# Sequence changes in a minibinder against a KTSC domain-containing protein

The target was a KTSC domain-containing protein from Methanomicrobiales.

Target sequence: MEQVINGLKYNTATATLVASSKDGAKHLYRTRNGRFFLHYEHPGQSSVAPYLSAIPVSWAKKEYGSMPRQFIPWEKESREYLPSAANRP

Starting binder sequence: MSEEELEKIAKELIKRATEIFKKVPDKKKAFESVSRVWREFVKKQKLSEDDYFKIYELLAKFVTENFATNSELPSAIQNAFTAIYMEEEEQ

Here is the predicted structure of the unmutated complex.
């Protein structure tokens, strides 16, 4: 699924799936350049269309912590991507 | 802020957006008006980062309940709200 949000392209086919909710209604993705977005799928509610929602890194961390299906560890250091927006003293 | 107060704010945001969409037939102009009205309202609320996140989650719930058959509005509404927070964070 692809969507343009505030002039930026987000695509689930090219982004990395990081975590999912238990019921599969919400998925956390990370783009190649380190932006995070949610994919709302709403399984079992065919009247509600899927959509993407861009979120800041600090909210992505909160979403990740609430999702039991974690496919990639959340890195606290800048090994794979830069956490600069989320890491303040 | 209490969950009850945050829920009241989220419902007020939905109410104002609904009224604007009734009055403004051009969807692009309606979203611009919603963004402006919401930014002014939210600025007055003295919200913490945690408050913003909780309202975002409540909006996700309420847009689905109120706009279930309109696929474009939930996306636009939630993304309008995150844009306000991201602008505040840049300041």
């Amino acid at each position: 699924m692809e969507q343009v949000i505030n002039g930026l392209k987000y695509n689930t086919a090219t982004a990395t799936l990081v975590a999912s909710s238990k019921d599969g209604a919400k998925h956390l993705y990370r783009t190649r350049n380190g932006r995070f977005f949610l994919h709302y799928e709403h399984p079992g509610q065919s009247s509600v269309a899927p959509y993407l929602s861009a979120i800041p890194v600090s909210w992505a961390k909160k979403e990740y912590g609430s999702m039991p299906r974690q496919f990639i560890p959340w890195e606290k250091e800048s090994r794979e991507y830069l956490p600069s927006a989320a890491n303040r003293p | 802020m209490s969950e009850e107060e945050l829920e009241k704010i989220a419902k007020e945001l939905i109410k104002r957006a609904t009224e604007i969409f009734k009055k403004v037939p051009d969807k692009k102009k309606a979203f611009e008006s919603v963004s402006r009205v919401w930014r002014e309202f939210v600025k007055k609320q003295k919200l913490s980062e945690d408050d913003y996140f909780k309202i975002y989650e409540l909006l996700a719930k309420f847009v689905t309940e109120n706009f279930a058959t309109n696929s474009e509005l939930p996306s636009a509404i939630q993304n309008a709200f995150t844009a306000i927070y991201m602008e505040e964070e840049e300041q």

All structures and binding effects described here were inferred by computation rather than measured.

## 1. E49Y and M86S

For the E49Y/M86S mutant, predicted affinity declined, and the starting design remained the running best. In binder helix 3, Glu49 had hydrogen-bonded to target Ser58; tyrosine bonded to that residue's backbone and lay against target Trp59 and Lys62. In helix 4, serine gave up the methionine's contact with target Ile55 and Pro56, a hydrophobic loss that may have outweighed any gain.

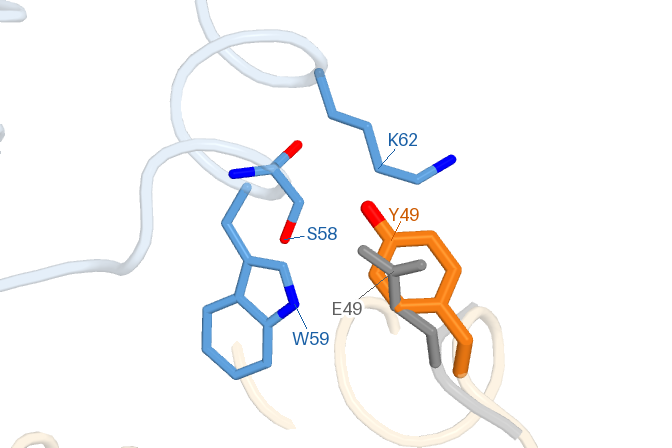
E49Y, with the old side chain in gray, the new in orange, and target Ser58, Trp59 and Lys62 in blue. Each close-up shows one of several predicted models, with close polar atoms joined by dashes; the text counts only contacts that most of the models share.

## 2. Y56H, T82S and Y85I

Introducing Y56H, T82S and Y85I kept predicted affinity about the same, and the mutant was not adopted. Binder Tyr56 had contacted target Leu38, Ile55 and Trp59 and hydrogen-bonded to Ser53; histidine kept only Trp59 and bonded to target Glu63. Binder Ser82 added a hydrogen bond to the target Ala54 backbone, while Ile85 preserved the tyrosine's contacts. Gains may have balanced losses, which included the salt bridge from binder Glu57 to target Lys26.

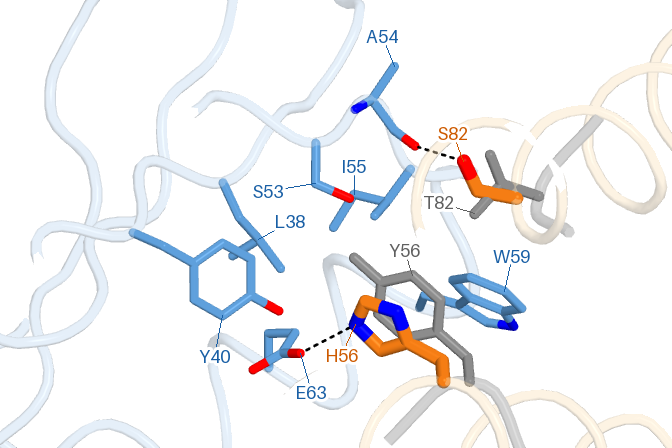
Y56H and T82S with target Ser53, Ala54, Trp59 and Glu63.

## 3. F53M and A83V

Predicted affinity after F53M and A83V stood below that of the running best. Binder Phe53 had covered target Trp59, Lys62 and Glu63, whereas methionine no longer reached Glu63. Binder Val83 met target Asn6 more fully than alanine had. A flat ring may suit position 53 better than a flexible chain, although the changes were not separated.

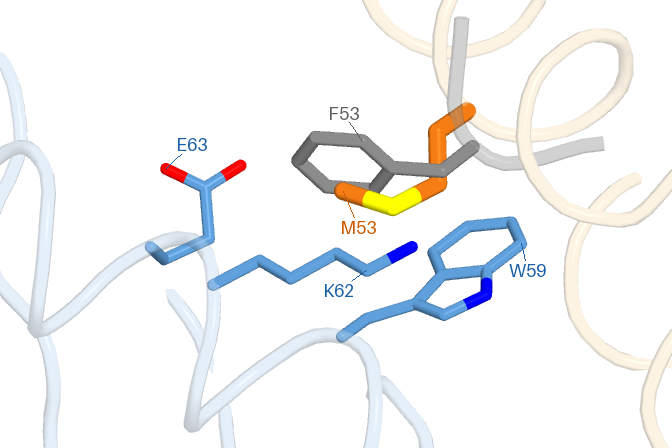
F53M beside target Trp59, Lys62 and Glu63.

## 4. E49K, T82S and Y85P

With E49K, T82S and Y85P, predicted binding suffered greatly, and the complex could not be modelled reliably. The original residues had engaged target Pro56, Ser58 and Trp59. Proline may have disrupted binder helix 4, and lysine may have been repelled by target Lys62.

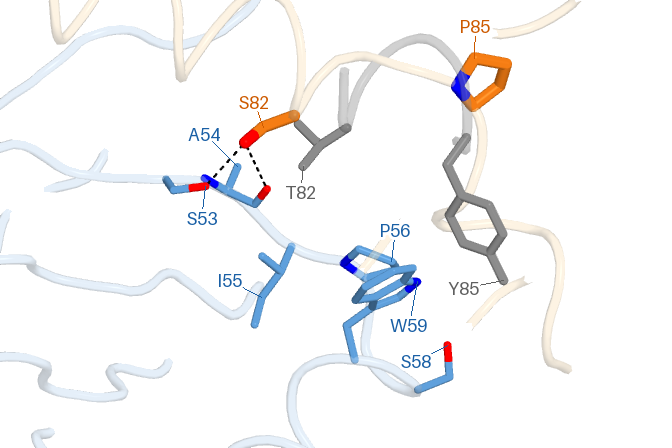
T82S and Y85P with target Pro56, Ser58 and Trp59.

## 5. Y56L and E57D

For the Y56L/E57D mutant, computed affinity declined steeply, and no dependable binding mode emerged. Leucine could not supply the tyrosine's hydrogen bond to target Ser53, and the shorter aspartate may have fallen short of target Lys26. Either change could have been responsible.

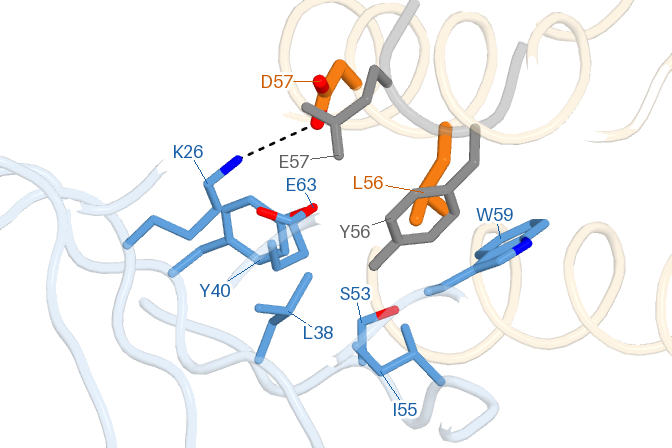
Y56L and E57D with target Lys26, Ser53 and Trp59.

## 6. E49Y, F53Y and Y56I

Introducing E49Y, F53Y and Y56I greatly lowered predicted affinity and left the binder's placement uncertain. The replaced helix 3 residues had engaged target Trp59 and its surroundings. As in mutant 5, binder position 56 became aliphatic, suggesting without proving a need for a ring capable of hydrogen bonding.

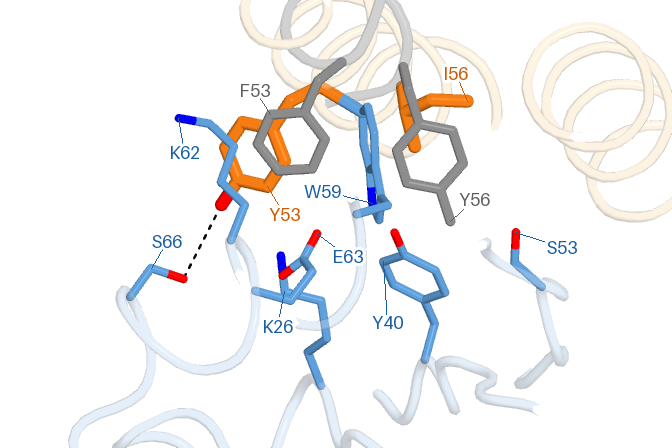
F53Y and Y56I with target Ser53, Trp59, Lys62 and Glu63.

## 7. F53Y, Y56H and A68P

Predicted affinity after F53Y, Y56H and A68P stood above that of the running best, and all three changes were carried forward. Binder Tyr53 retained the phenylalanine's contacts and added a hydrogen bond to target Glu63. Binder His56 lost target Leu38 and Ile55 but preserved the Ser53 bond and Trp59 contact.

In the binder loop preceding helix 4, Ala68 had only grazed target Ser47 and Val48; Pro68 formed a backbone-to-backbone hydrogen bond with target Ala49, perhaps by stiffening the loop. No single change could be credited, but the result made F53Y a less likely culprit in mutant 6.

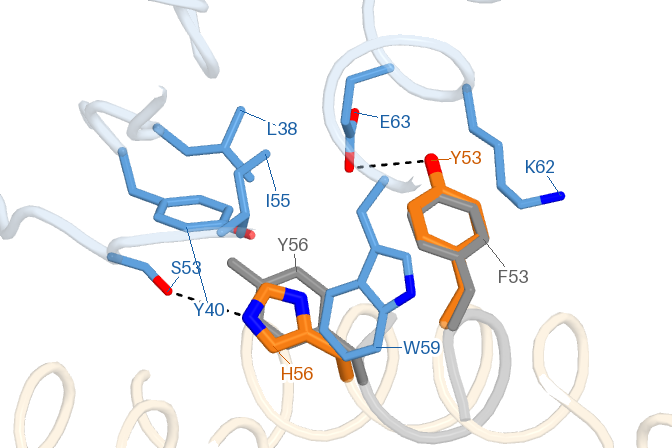
Y56H and F53Y among target Ser53, Trp59, Lys62 and Glu63.

## 8. Y53K and T82F

With Y53K and T82F, modelled binding suffered relative to mutant 7. Binder Lys53 kept the tyrosine's neighbours and formed a salt bridge with target Glu63. Binder Phe82 left target Trp59 for Ala54, Ile55 and Pro56. Charge pairing apparently did not compensate for losing the ring at 53, adding bulk at 82, or both.

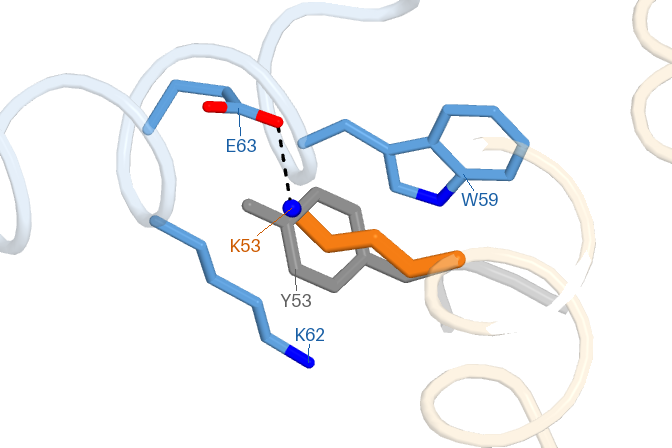
Y53K beside target Trp59, Lys62 and Glu63.

## 9. N70R, E72Q and S75I

For the N70R/E72Q/S75I mutant, predicted affinity declined sharply. Binder positions 70 and 72 lost only marginal contacts. In helix 4, Ser75 had hydrogen-bonded to the target Leu52 backbone; isoleucine, lacking a hydroxyl, simply rested against target Gln3 and Tyr51. The bond from binder Pro68 to target Ala49 also disappeared, suggesting that the loop had been displaced.

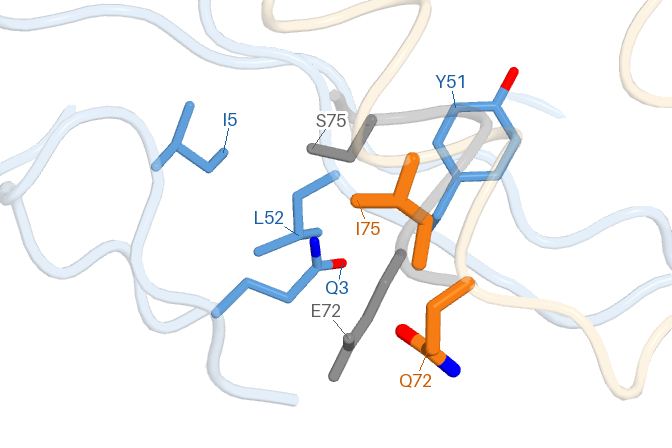
S75I and E72Q with target Gln3, Ile5, Tyr51 and Leu52.

## 10. Y52F and E57W

Introducing Y52F and E57W lowered expected affinity. Binder Phe52 met target Trp59 as tyrosine had. Binder Trp57 only skimmed the target, removing both a salt bridge to Lys26 and a likely repulsion from Glu63. The lost charge pair may have mattered, though the missing hydroxyl at 52 could not be excluded.

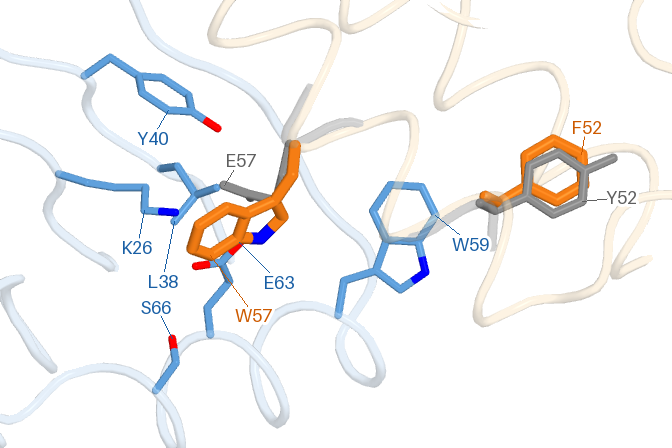
E57W and Y52F with target Lys26, Trp59 and Glu63.

## 11. T69G and Y85I

Computed affinity after T69G and Y85I fell below that of the running best. Binder position 69 remained peripheral, and Ile85 still contacted target Pro56 and Trp59, so direct contacts explained little. Glycine may have loosened the loop, since nearby binder Val63 lost contact with target Tyr51.

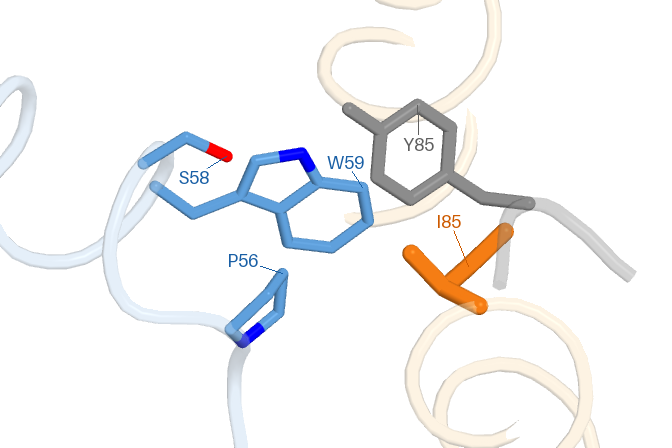
Y85I beside target Pro56, Ser58 and Trp59.

## 12. E57Y and E72S

With E57Y and E72S, predicted binding weakened. Neither new residue held a lasting contact, whereas binder Glu57 had paired with target Lys26 and binder Glu72 had brushed target Gln3. As in mutant 10, an aromatic residue at 57 seemed to offer nothing in exchange for the salt bridge.

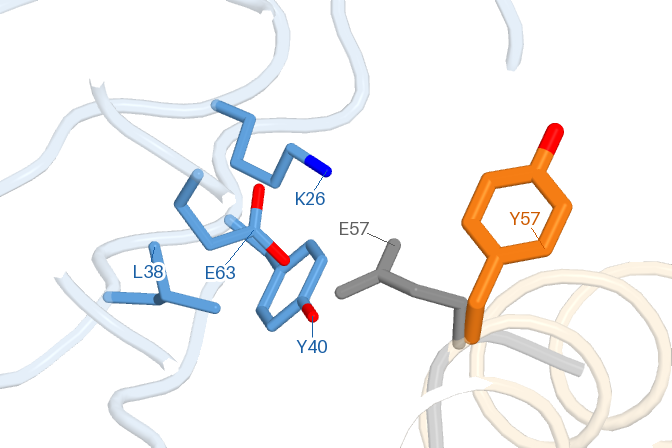
E57Y with target Lys26, Leu38, Tyr40 and Glu63.

## 13. P68S and S75Y

For the P68S/S75Y mutant, modelled affinity declined. Binder Ser68 lost the proline's backbone bond to target Ala49. Binder Tyr75 abandoned target Tyr51 and Leu52 for Gln3 and a hydrogen bond to the Val4 backbone. A looser loop or an oversized side chain could each account for the decline.

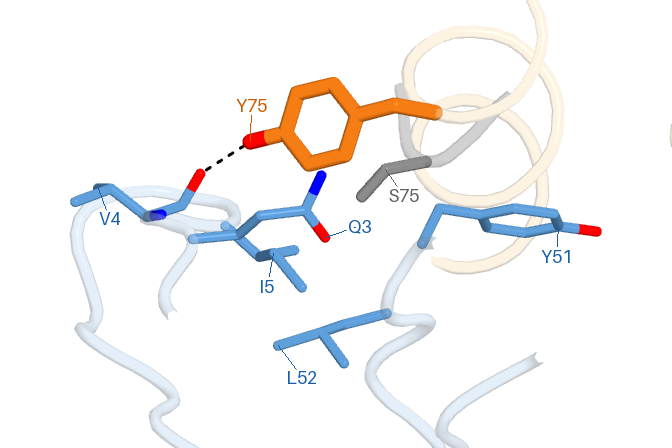
S75Y among target Gln3, Val4, Tyr51 and Leu52.

## 14. A60H and P74M

Introducing A60H and P74M raised predicted affinity, and this mutant became the running best. In binder helix 3, Ala60 had reached only target Tyr40; histidine also contacted and hydrogen-bonded to Tyr51. From helix 4, binder Met74 added target Ala49 to the proline's Tyr51 contact. Enclosing Tyr51 from both helices plausibly outweighed the loss of its hydrogen bond to binder Gln78. The salt bridge from binder Glu57 to target Lys26 vanished too, so it appeared dispensable.

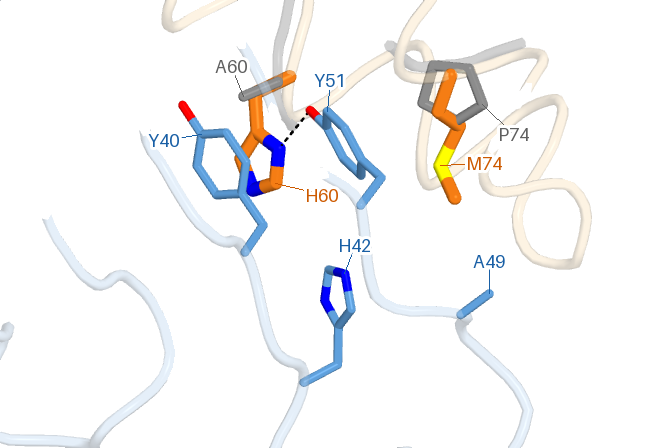
A60H and P74M with target Tyr40, His42, Ala49 and Tyr51.

## 15. V63M, N70M and Y85E

Predicted affinity after V63M, N70M and Y85E stood far below that of the running best. Binder Met63 kept the valine's contact with target Tyr51, and position 70 lost only a faint contact with target Ala49. Binder Glu85 stayed against target Trp59 but lost Pro56. Placing a charge on this hydrophobic patch was a plausible, though not isolated, cause.

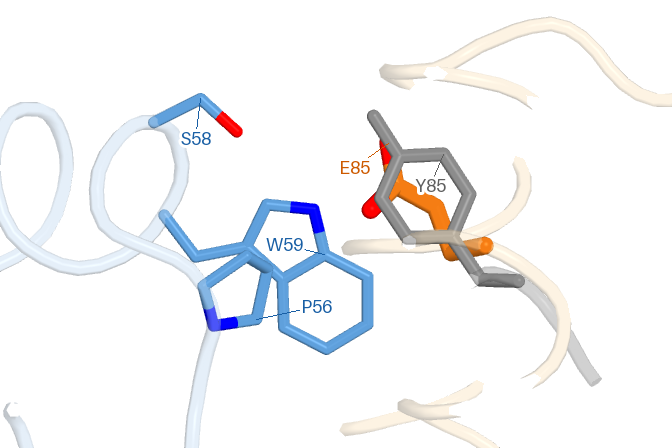
Y85E beside target Pro56, Ser58 and Trp59.

## 16. S33E and A83V

With S33E and A83V, predicted binding improved, and both changes entered the running best. Position 33, in binder helix 2, had no persistent target contact before or after, and Val83 gained only a glancing contact with target Asn6. Binder Ser71 added a hydrogen bond to target Gln3, while binder Thr64 lost target His42. These shifts did not clearly explain the improvement.

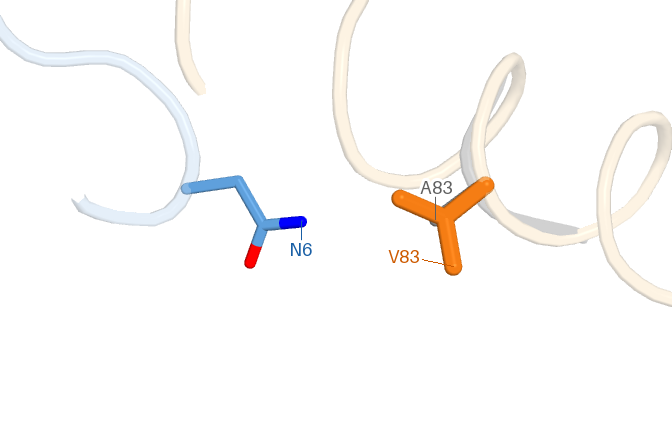
A83V beside target Asn6.

## 17. S35K and S75A

For the S35K/S75A mutant, predicted affinity declined. Binder Lys35 reached from helix 2 to hydrogen-bond with target Asn6, which serine had not done. Binder Ala75 touched target Tyr51 but forfeited the serine's hydrogen bonds to target Gln3 and the Leu52 backbone. Because alanine is small, this suggested that the hydroxyl mattered as well as size.

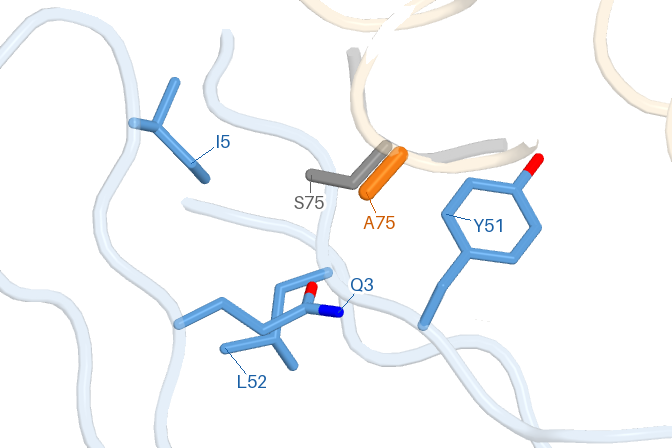
S75A with target Gln3, Ile5, Tyr51 and Leu52.

## Final design and target preferences

The overall best was mutant 16, carrying S33E, F53Y, Y56H, A60H, A68P, P74M and A83V. It was predicted to bind far better than the starting design, with a confidently modelled interface.

Final binder sequence: MSEEELEKIAKELIKRATEIFKKVPDKKKAFEEVSRVWREFVKKQKLSEDDYYKIHELLHKFVTENFPTNSELMSAIQNAFTVIYMEEEEQ

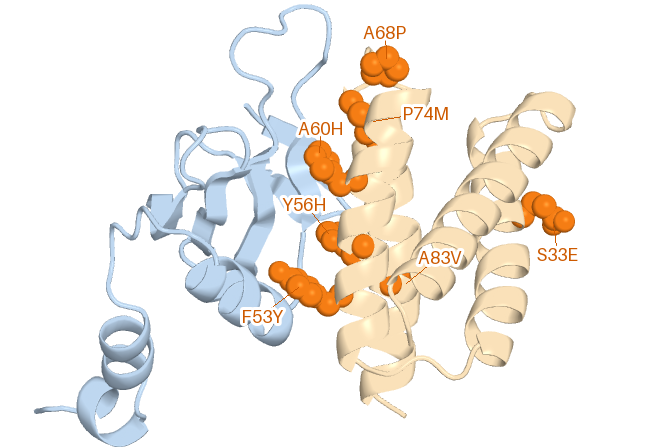
The final complex, with the target in pale blue, the binder in pale orange and side chains differing from the start as orange spheres.

The predictions favored a binder that surrounded target Trp59 and Tyr51, although every mutant combined changes and individual preferences remained inferences. Around Trp59, they favored aromatic residues at binder positions 52 and 53, with Tyr53 also bonding to target Glu63, a hydrogen-bonding ring at 56, a small residue at 82 and a hydrophobic surface at 85. Binder Glu49 and Asp50 complemented target Lys62.

Around target Tyr51, they favored histidine at binder position 60 and nonpolar side chains at 63 and 74. Binder Pro68, Ser71 and Ser75 supplied hydrogen bonds to the adjoining target backbone, with the serines also engaging target Gln3.

Changes to avoid, judging from mutants with weaker predicted binding, were aliphatic residues at binder position 56, nonaromatic residues at 53, aromatic residues at 57, proline or glutamate at 85, serine at 86, more flexible loop residues at 68 and 69, and replacement of Ser75 with anything bulky or unable to hydrogen-bond.